Student: The target is a lipocalin family protein from a Kofleriaceae bacterium: MSRLVRFAVAAALTPLALTAAACGDDPSPLLGVWQVTAHTANPAGCDAEGPAVAEPPFIKFIEGEFFGQEFVERVDCTSATMCDEGGNLFGELYTEDIPNGLRSSIYASSGDSTACVLSGSRADATIVNGVLRIEKRSYASGTLAGVTCEPETAEAMLATLPCVELEVTTGTKVD

The starting nanobody, numbered sequentially, is: DVQLVESGGGLVQPGGSLRLSCAASESISGWRKLAWYRQGPGEQRELVAVIAGSGITFYADSVKGRFTISRDNAKNMVYLLMSNLRPEDTAVYYCNRLNGEPWGQGTQVTVSS

The two are predicted to dock like this:
């Protein structure tokens, strides 16, 4: 059988029942166009920022929903007015509140119970003193045997998976 | 033009399961949002499930908890695993990128005793 790559939305361990209307009431401060001022990637791990790498010159956060489930989506832009509204290639969908921002979490699995690779990423988009900062951490296991090879396993194990890449993006709001 | 071929439909009893497959004629790795739709007898085509490039999934309330959308970029395949099927799930099922054209022929799912 061919390998299947499955993804899952992060299961919210924090109950959303505290304020059923909170996510839909006020627009996120992330919304709108940001000029990217720096973008780095460290593919050797997550202990430090890496060197500067290619970046879109602008990014935009837009609101979206499917079936009443609301999210904020990052899109890449070639200018302040020319944005790919279909989303970036892997689509950062921000659904979880964090201090000063939102988090996008992705969990995936590849293979089966005899040869499974678990992976995930977290992108924390925050605004502090008017500066946008996105820290995206990518996690991946080696090949595992004897595990349930599903994205939910990656979610449950995320804290134990090696962090294999840190990407950092900073930006300023376009007026 | 992209060609989409849906398969895996059939006749099942209520409570049964099916796995639908969708083969695309070109790489889907750049397709940011993929979806399954269905069209019941005399009805308009309706969105059933969405999977984003990130792997985040969305489901209509009528299928949540019973259907699972997934994608395999390496094989250019989109899947819909359907479980606990009900007669009202009877429809022709189509895959596409969100708001995409053209449409394939679809695959018929019939749930009846």
């Amino acid at each position: 059988m061919s390998r299947l790559v499955r993804f899952a939305v992060a299961a919210a361990l924090t109950p959303l029942a505290l304020t059923a209307a909170a996510c839909g009431d006020d627009p996120s401060p992330l919304l709108g166009v940001w000029q990217v001022t720096a973008h780095t990637a460290n593919p050797a791990g997550c202990d430090a920022e890496g060197p500067a790498v290619a970046e879109p010159p602008f990014i935009k956060f837009i609101e979206g929903e499917f079936f009443g489930q609301e999210f904020v989506e990052r899109v890449d832009c070639t200018s302040a007015t020319m944005c790919d509204e279909g989303g970036n290639l892997f689509g950062e969908l921000y659904t979880e509140d964090i201090p000063n921002g939102l988090r996008s979490s992705i969990y995936a699995s590849s293979g089966d119970s005899t040869a499974c690779v678990l992976s995930g990423s977290r992108a924390d988009a925050t605004i502090v003193n008017g500066v946008l900062r996105i820290e995206k951490r990518s996690y991946a296991s080696g090949t595992l045997a004897g595990v349930t090879c599903e994205p939910e396993t990656a979610e449950a194990m995320l804290a134990t998976l090696p962090c294999v890449e840190l990407e950092v993006t900073t930006g300023t709001k376009v007026d | 033009d992209v060609q989409l071929v849906e398969s895996g439909g059939g006749l099942v009893q209520p409570g049964g399961s099916l796995r639908l497959s969708c083969a695309a004629s070109e790489s889907i790795s750049g397709w940011r949002k993929l979806a399954w739709y269905r069209q019941g007898p005399g009805e308009q085509r309706e969105l059933v499930a969405v999977i984003a490039g990130s792997g985040i999934t969305f489901y209509a309330d009528s299928v949540k908890g019973r259907f699972t959308i997934s994608r395999d970029n390496a094989k250019n395949m989109v899947y819909l695993l359907m479980s606990n099927l009900r007669p009202e799930d009877t429809a022709v099922y189509y895959c596409n990128r969100l708001n995409g054209e053209p449409w394939g022929q679809g695959t018929q799912v019939t749930v009846s005793s």

Tutor: All structures and binding effects here are model predictions, so experiments might show otherwise.

Student: What does G53A+S54Y do in the binder's CDR2? Gly53 grazes target Leu89 and Phe90, while Ser54 hydrogen-bonds to the backbone of target Phe90 and Gly91 and touches Ile106.

Tutor: The mutant is predicted to be harmful. It has no reliable pose, and neither replacement can be blamed individually.

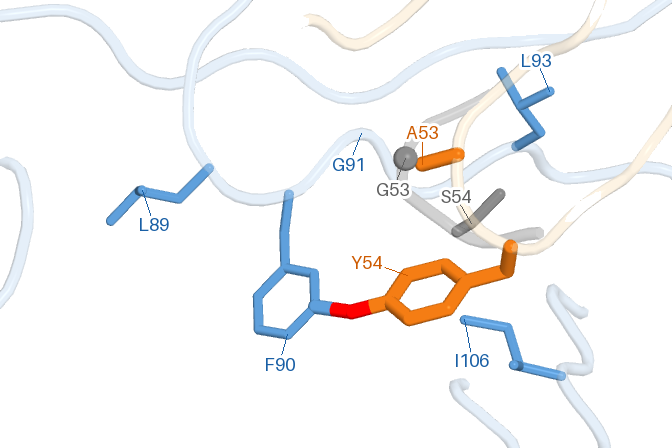
G53A+S54Y near target Phe90, Gly91 and Ile106, with old side chains gray, new ones orange and target residues blue. Here and below, any dashes link polar atoms that lie close in one sampled model; the text goes by what most predictions agree on, which may be fewer bonds.

Student: And S54R+F58E? Besides Ser54, this changes CDR2's Phe58, which lies against target Phe66, Phe67, Gln69, Phe71 and Leu93.

Tutor: That is predicted to be very harmful, leaving the pose uncertain. A charge probably suits this largely hydrophobic patch poorly, though Arg54 may also contribute.

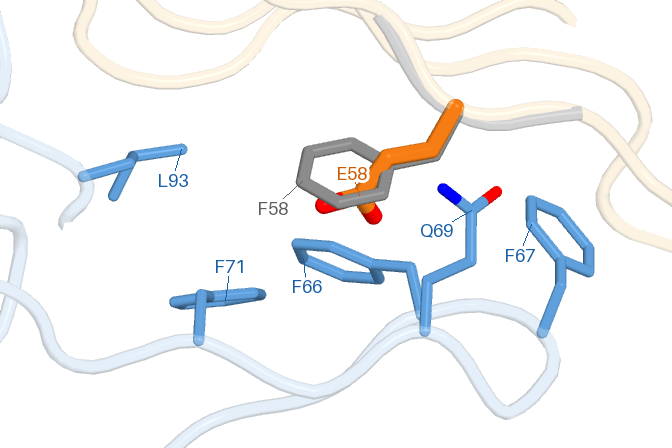
F58E, laid onto the earlier pose, with target Phe66, Phe67 and Phe71.

Student: What about R32Y in CDR1? Arg32 forms a salt bridge with target Asp84 and rests along Gly86 to Asn88, making backbone hydrogen bonds.

Tutor: It is predicted to be harmful, with no dependable pose. Tyrosine may fit poorly against that target loop.

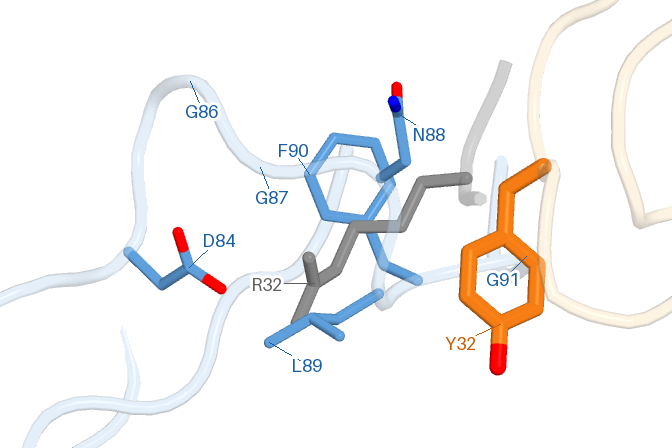
R32Y beside target Asp84, Gly86, Gly87 and Asn88.

Student: G55R changes a CDR2 glycine that just brushes target Ala8. How does it fare?

Tutor: The prediction is harmful, and its placement is unclear. The binder's loop may need glycine's flexibility or small size.

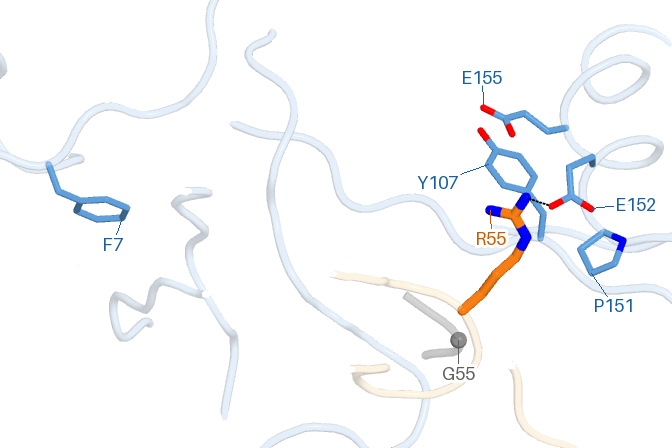
G55R with target Phe7, Tyr107 and Glu152.

Student: And Y59T? CDR2's Tyr59 only skims target Phe67 and Gln69.

Tutor: This mutant is predicted to be harmful and lacks a trustworthy pose. Such faint contacts don't explain why.

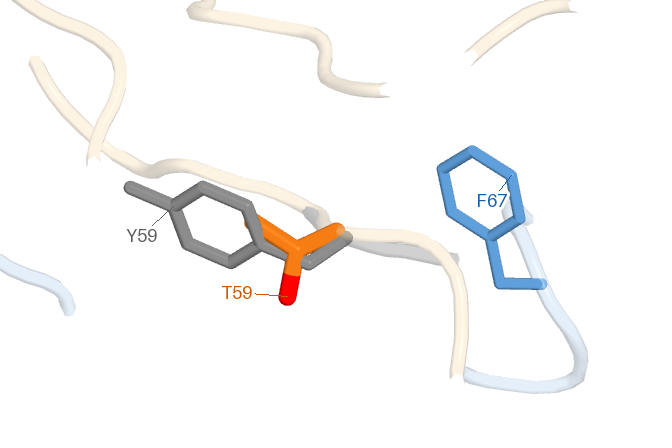
Y59T, laid onto the earlier pose, near target Phe67.

Student: What of K33L+Y59F? Alongside Tyr59, it replaces CDR1's Lys33, which touches target Phe66, forms a salt bridge with Glu73 and hydrogen-bonds to Gly86's backbone.

Tutor: Together they are predicted to be harmful, and no clear pose emerges. Leucine cannot make lysine's polar bonds, a plausible cause, but Phe59's share is unknown. The starting design remains the running best.

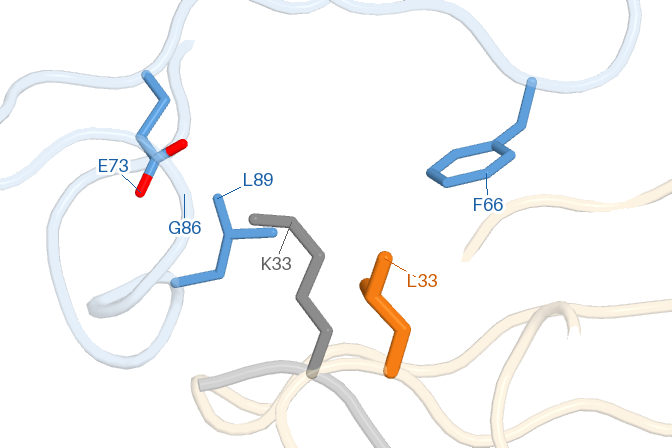
K33L with target Phe66, Glu73 and Gly86.

Student: How about A52F? CDR2's Ala52 hardly reaches target Leu93.

Tutor: It is predicted to be helpful and becomes the running best. Phe52 meets target Phe66, Phe71, Glu73 and Leu93, probably filling space that alanine leaves empty. The pose shifts, and binder Arg32 trades its salt bridge with target Asp84 for one with Glu73.

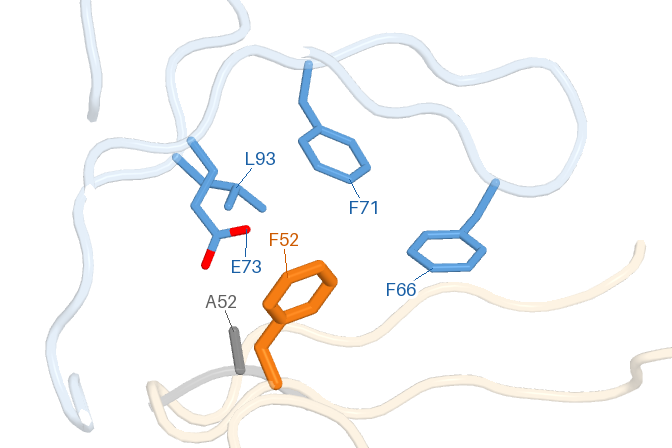
A52F among target Phe66, Phe71, Glu73 and Leu93.

Student: What does R32I do on that background? Besides pairing with target Glu73, Arg32 now touches Val75, Glu85 and Gly86, and hydrogen-bonds to Glu85's backbone.

Tutor: The replacement is predicted to be harmful, with the pose unresolved. Isoleucine may give up those polar bonds without offering a compensating fit.

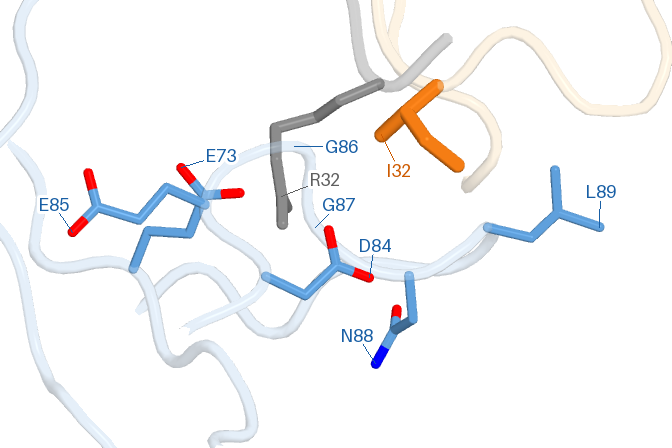
R32I near target Glu73, Glu85 and Gly86.

Student: And R32P, replacing that same arginine with those same contacts?

Tutor: Proline is predicted to be helpful, and joins Phe52 in the running best. It sits against target Gly87. Binder Lys33 gains a hydrogen bond to target Gly86's backbone while leaving Phe66, and binder Tyr59's backbone bonds to target Gln69. So arginine's charge is dispensable. Proline may hold CDR1 in a suitable shape, which tyrosine and isoleucine would not.

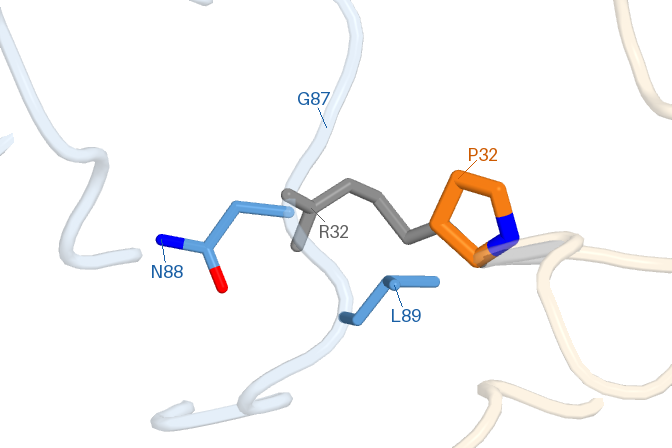
R32P, with the old binder laid onto the new pose, beside target Gly87, Asn88 and Leu89.

Student: What about G30D? CDR1's Gly30 grazes target Leu89.

Tutor: It is predicted to be harmless but no gain, so it is not kept. Asp30 stays just as peripheral. Binder Tyr59 loses its bond to target Gln69, suggesting that bond matters little.

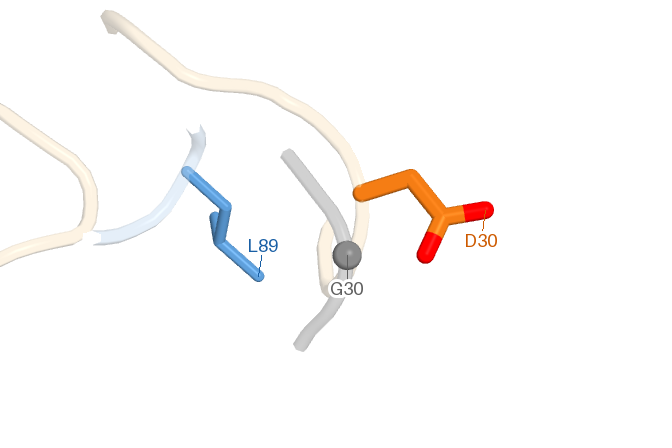
G30D near target Leu89.

Student: And L98S in CDR3, where Leu98 leans on target Phe66?

Tutor: That is predicted to be very harmful. Ser98 makes no lasting target contact, and the same Tyr59 bond disappears. The likelier cause is that small, polar serine cannot cover the target's aromatic ring as leucine does.

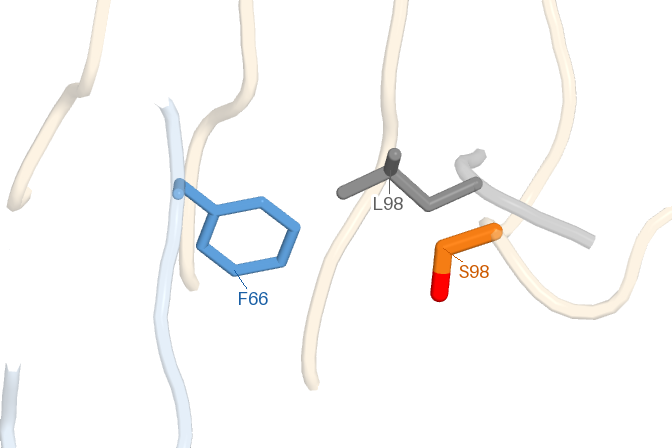
L98S beside target Phe66.

Student: How does W31I+S54Y fare? CDR1's Trp31 brushes target Leu89, and Ser54 now rests against target Ile106.

Tutor: The pair is predicted to be very helpful, and both enter the running best. Ile31 still only brushes Leu89, but Tyr54 spreads over target Asn88, Leu89, Gly91, Leu93 and Ile106. Binder Ile56 moves from target Leu93 toward Phe7 and Ala8, and binder Lys33 regains target Phe66.

Student: Yet S54Y was also in a mutant predicted to be harmful.

Tutor: Yes, with Ala53, and before Phe52 and Pro32. The ring's broad coverage plausibly helps here, but may depend on its surroundings, and its effect cannot be separated from Ile31's.

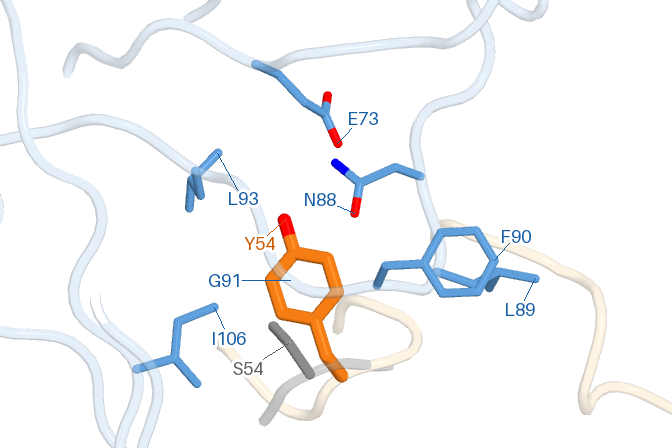
S54Y with target Asn88, Leu89, Gly91, Leu93 and Ile106.

Student: What about Y54W+I56T? Tyr54 has those contacts, and CDR2's Ile56 lies against target Phe7, Ala8, Val9 and Ile106.

Tutor: This combination is predicted to be very harmful. Trp54 reaches only target Phe90 and Ile106, and Thr56 only Val9 and Leu93. Reduced hydrophobic coverage is a likely cause, and either replacement could be responsible.

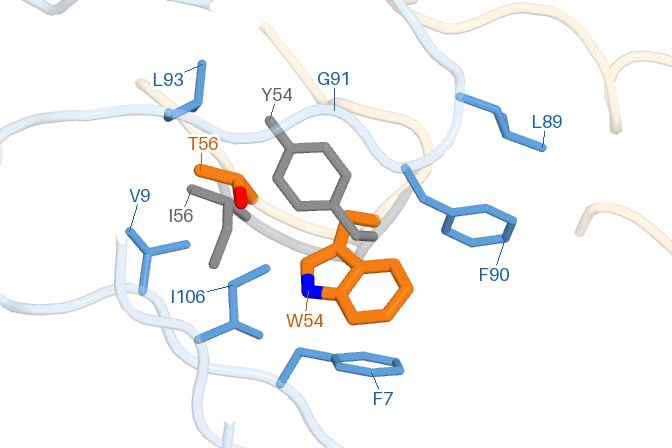
Y54W+I56T with target Phe7, Val9, Phe90, Leu93 and Ile106.

Student: And S29Y+G55F? CDR1's Ser29 skims target Leu89, and CDR2's Gly55 now skims target Phe7.

Tutor: They are predicted to be very harmful. Tyr29 remains marginal, while Phe55 gains contact with target Phe7 and Phe90. However, binder Lys33 and Leu47 leave target Phe66, and binder Tyr54 leaves target Asn88. As with arginine, bulk at 55 may distort CDR2, though Tyr29 cannot be excluded.

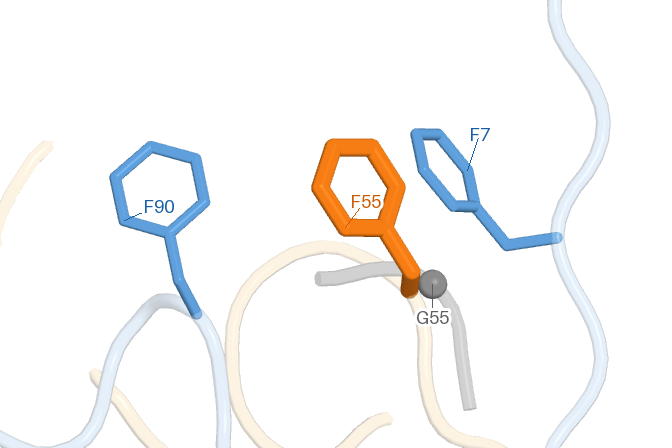
G55F beside target Phe7 and Phe90.

Student: What does G30L do, with Gly30 still at the fringe of target Leu89?

Tutor: It is predicted to be harmful. Leu30 adds no real contact, and binder Tyr54 loses target Asn88. Aspartate was tolerated on an earlier background, so glycine doesn't seem essential, and the contacts explain little more.

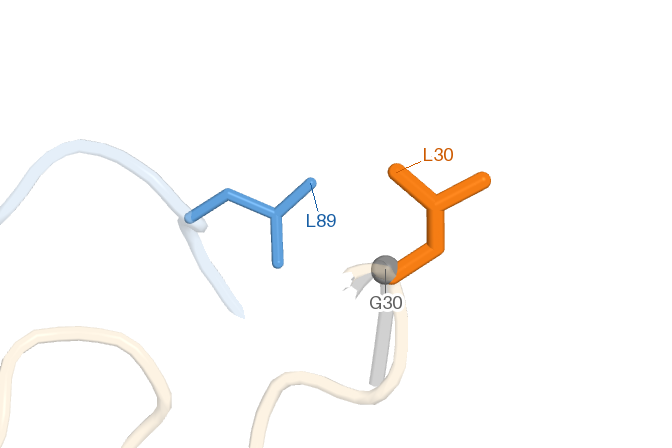
G30L near target Leu89.

Student: And I56T alone, replacing the isoleucine against target Phe7, Ala8, Val9 and Ile106?

Tutor: By itself it is predicted to be very harmful. Thr56 gives up those residues and touches only target Leu93, probably because it is too short and polar to cover them. This could account for the Y54W+I56T result, leaving tryptophan's own effect open.

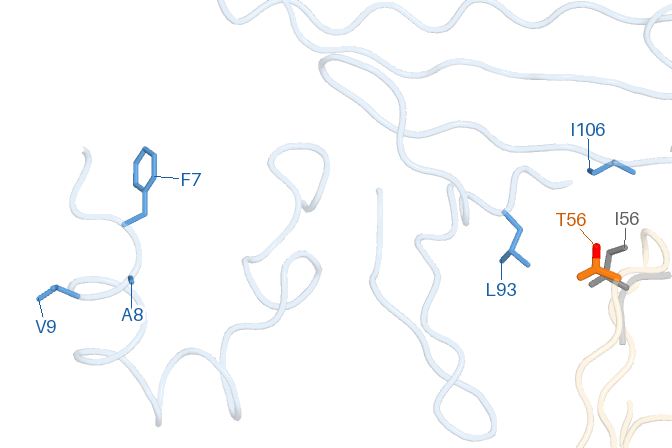
I56T with target Phe7, Ala8, Val9, Leu93 and Ile106.

Student: Which design is best overall?

Tutor: The one carrying W31I+R32P+A52F+S54Y, predicted to bind far better than the start, with a confidently modelled interface: DVQLVESGGGLVQPGGSLRLSCAASESISGIPKLAWYRQGPGEQRELVAVIFGYGITFYADSVKGRFTISRDNAKNMVYLLMSNLRPEDTAVYYCNRLNGEPWGQGTQVTVSS

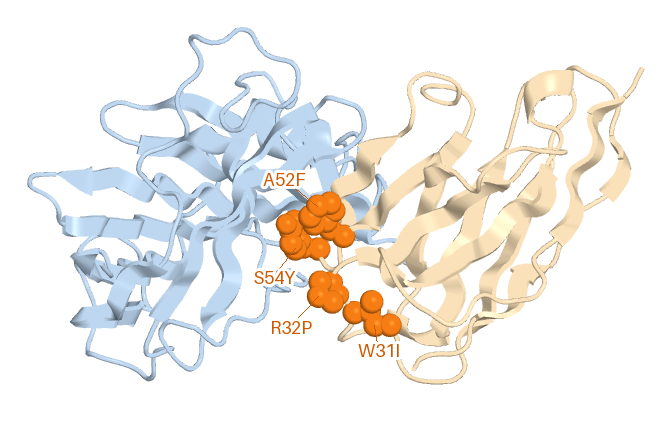
The final complex, with the target pale blue, the binder pale orange and side chains that differ from the start as orange spheres.

Student: So what does this target want from a binder?

Tutor: The predictions favor hydrophobic coverage of target Phe66, Phe67, Phe71 and Leu93. Binder Phe52, Phe58 and Leu98 supply it, with Leu47, Val50 and Ala60 alongside. They also favor a sizeable nonpolar side chain at binder position 56, against target Phe7 to Val9 and Ile106. Tyr54, introduced together with Ile31, covers target Leu89, Leu93 and Ile106 in this setting. Along the target's glycine-rich loop, the preferred arrangement is binder Pro32 beside Lys33, whose positive charge pairs with target Glu73.

The predictions argue against small polar residues at binder positions 56 and 98, tyrosine or isoleucine at 32, leucine at 30 and threonine at 59. Bulk at 55, charge at 58 and loss of Lys33 also look best avoided, though that evidence comes mostly from combined replacements.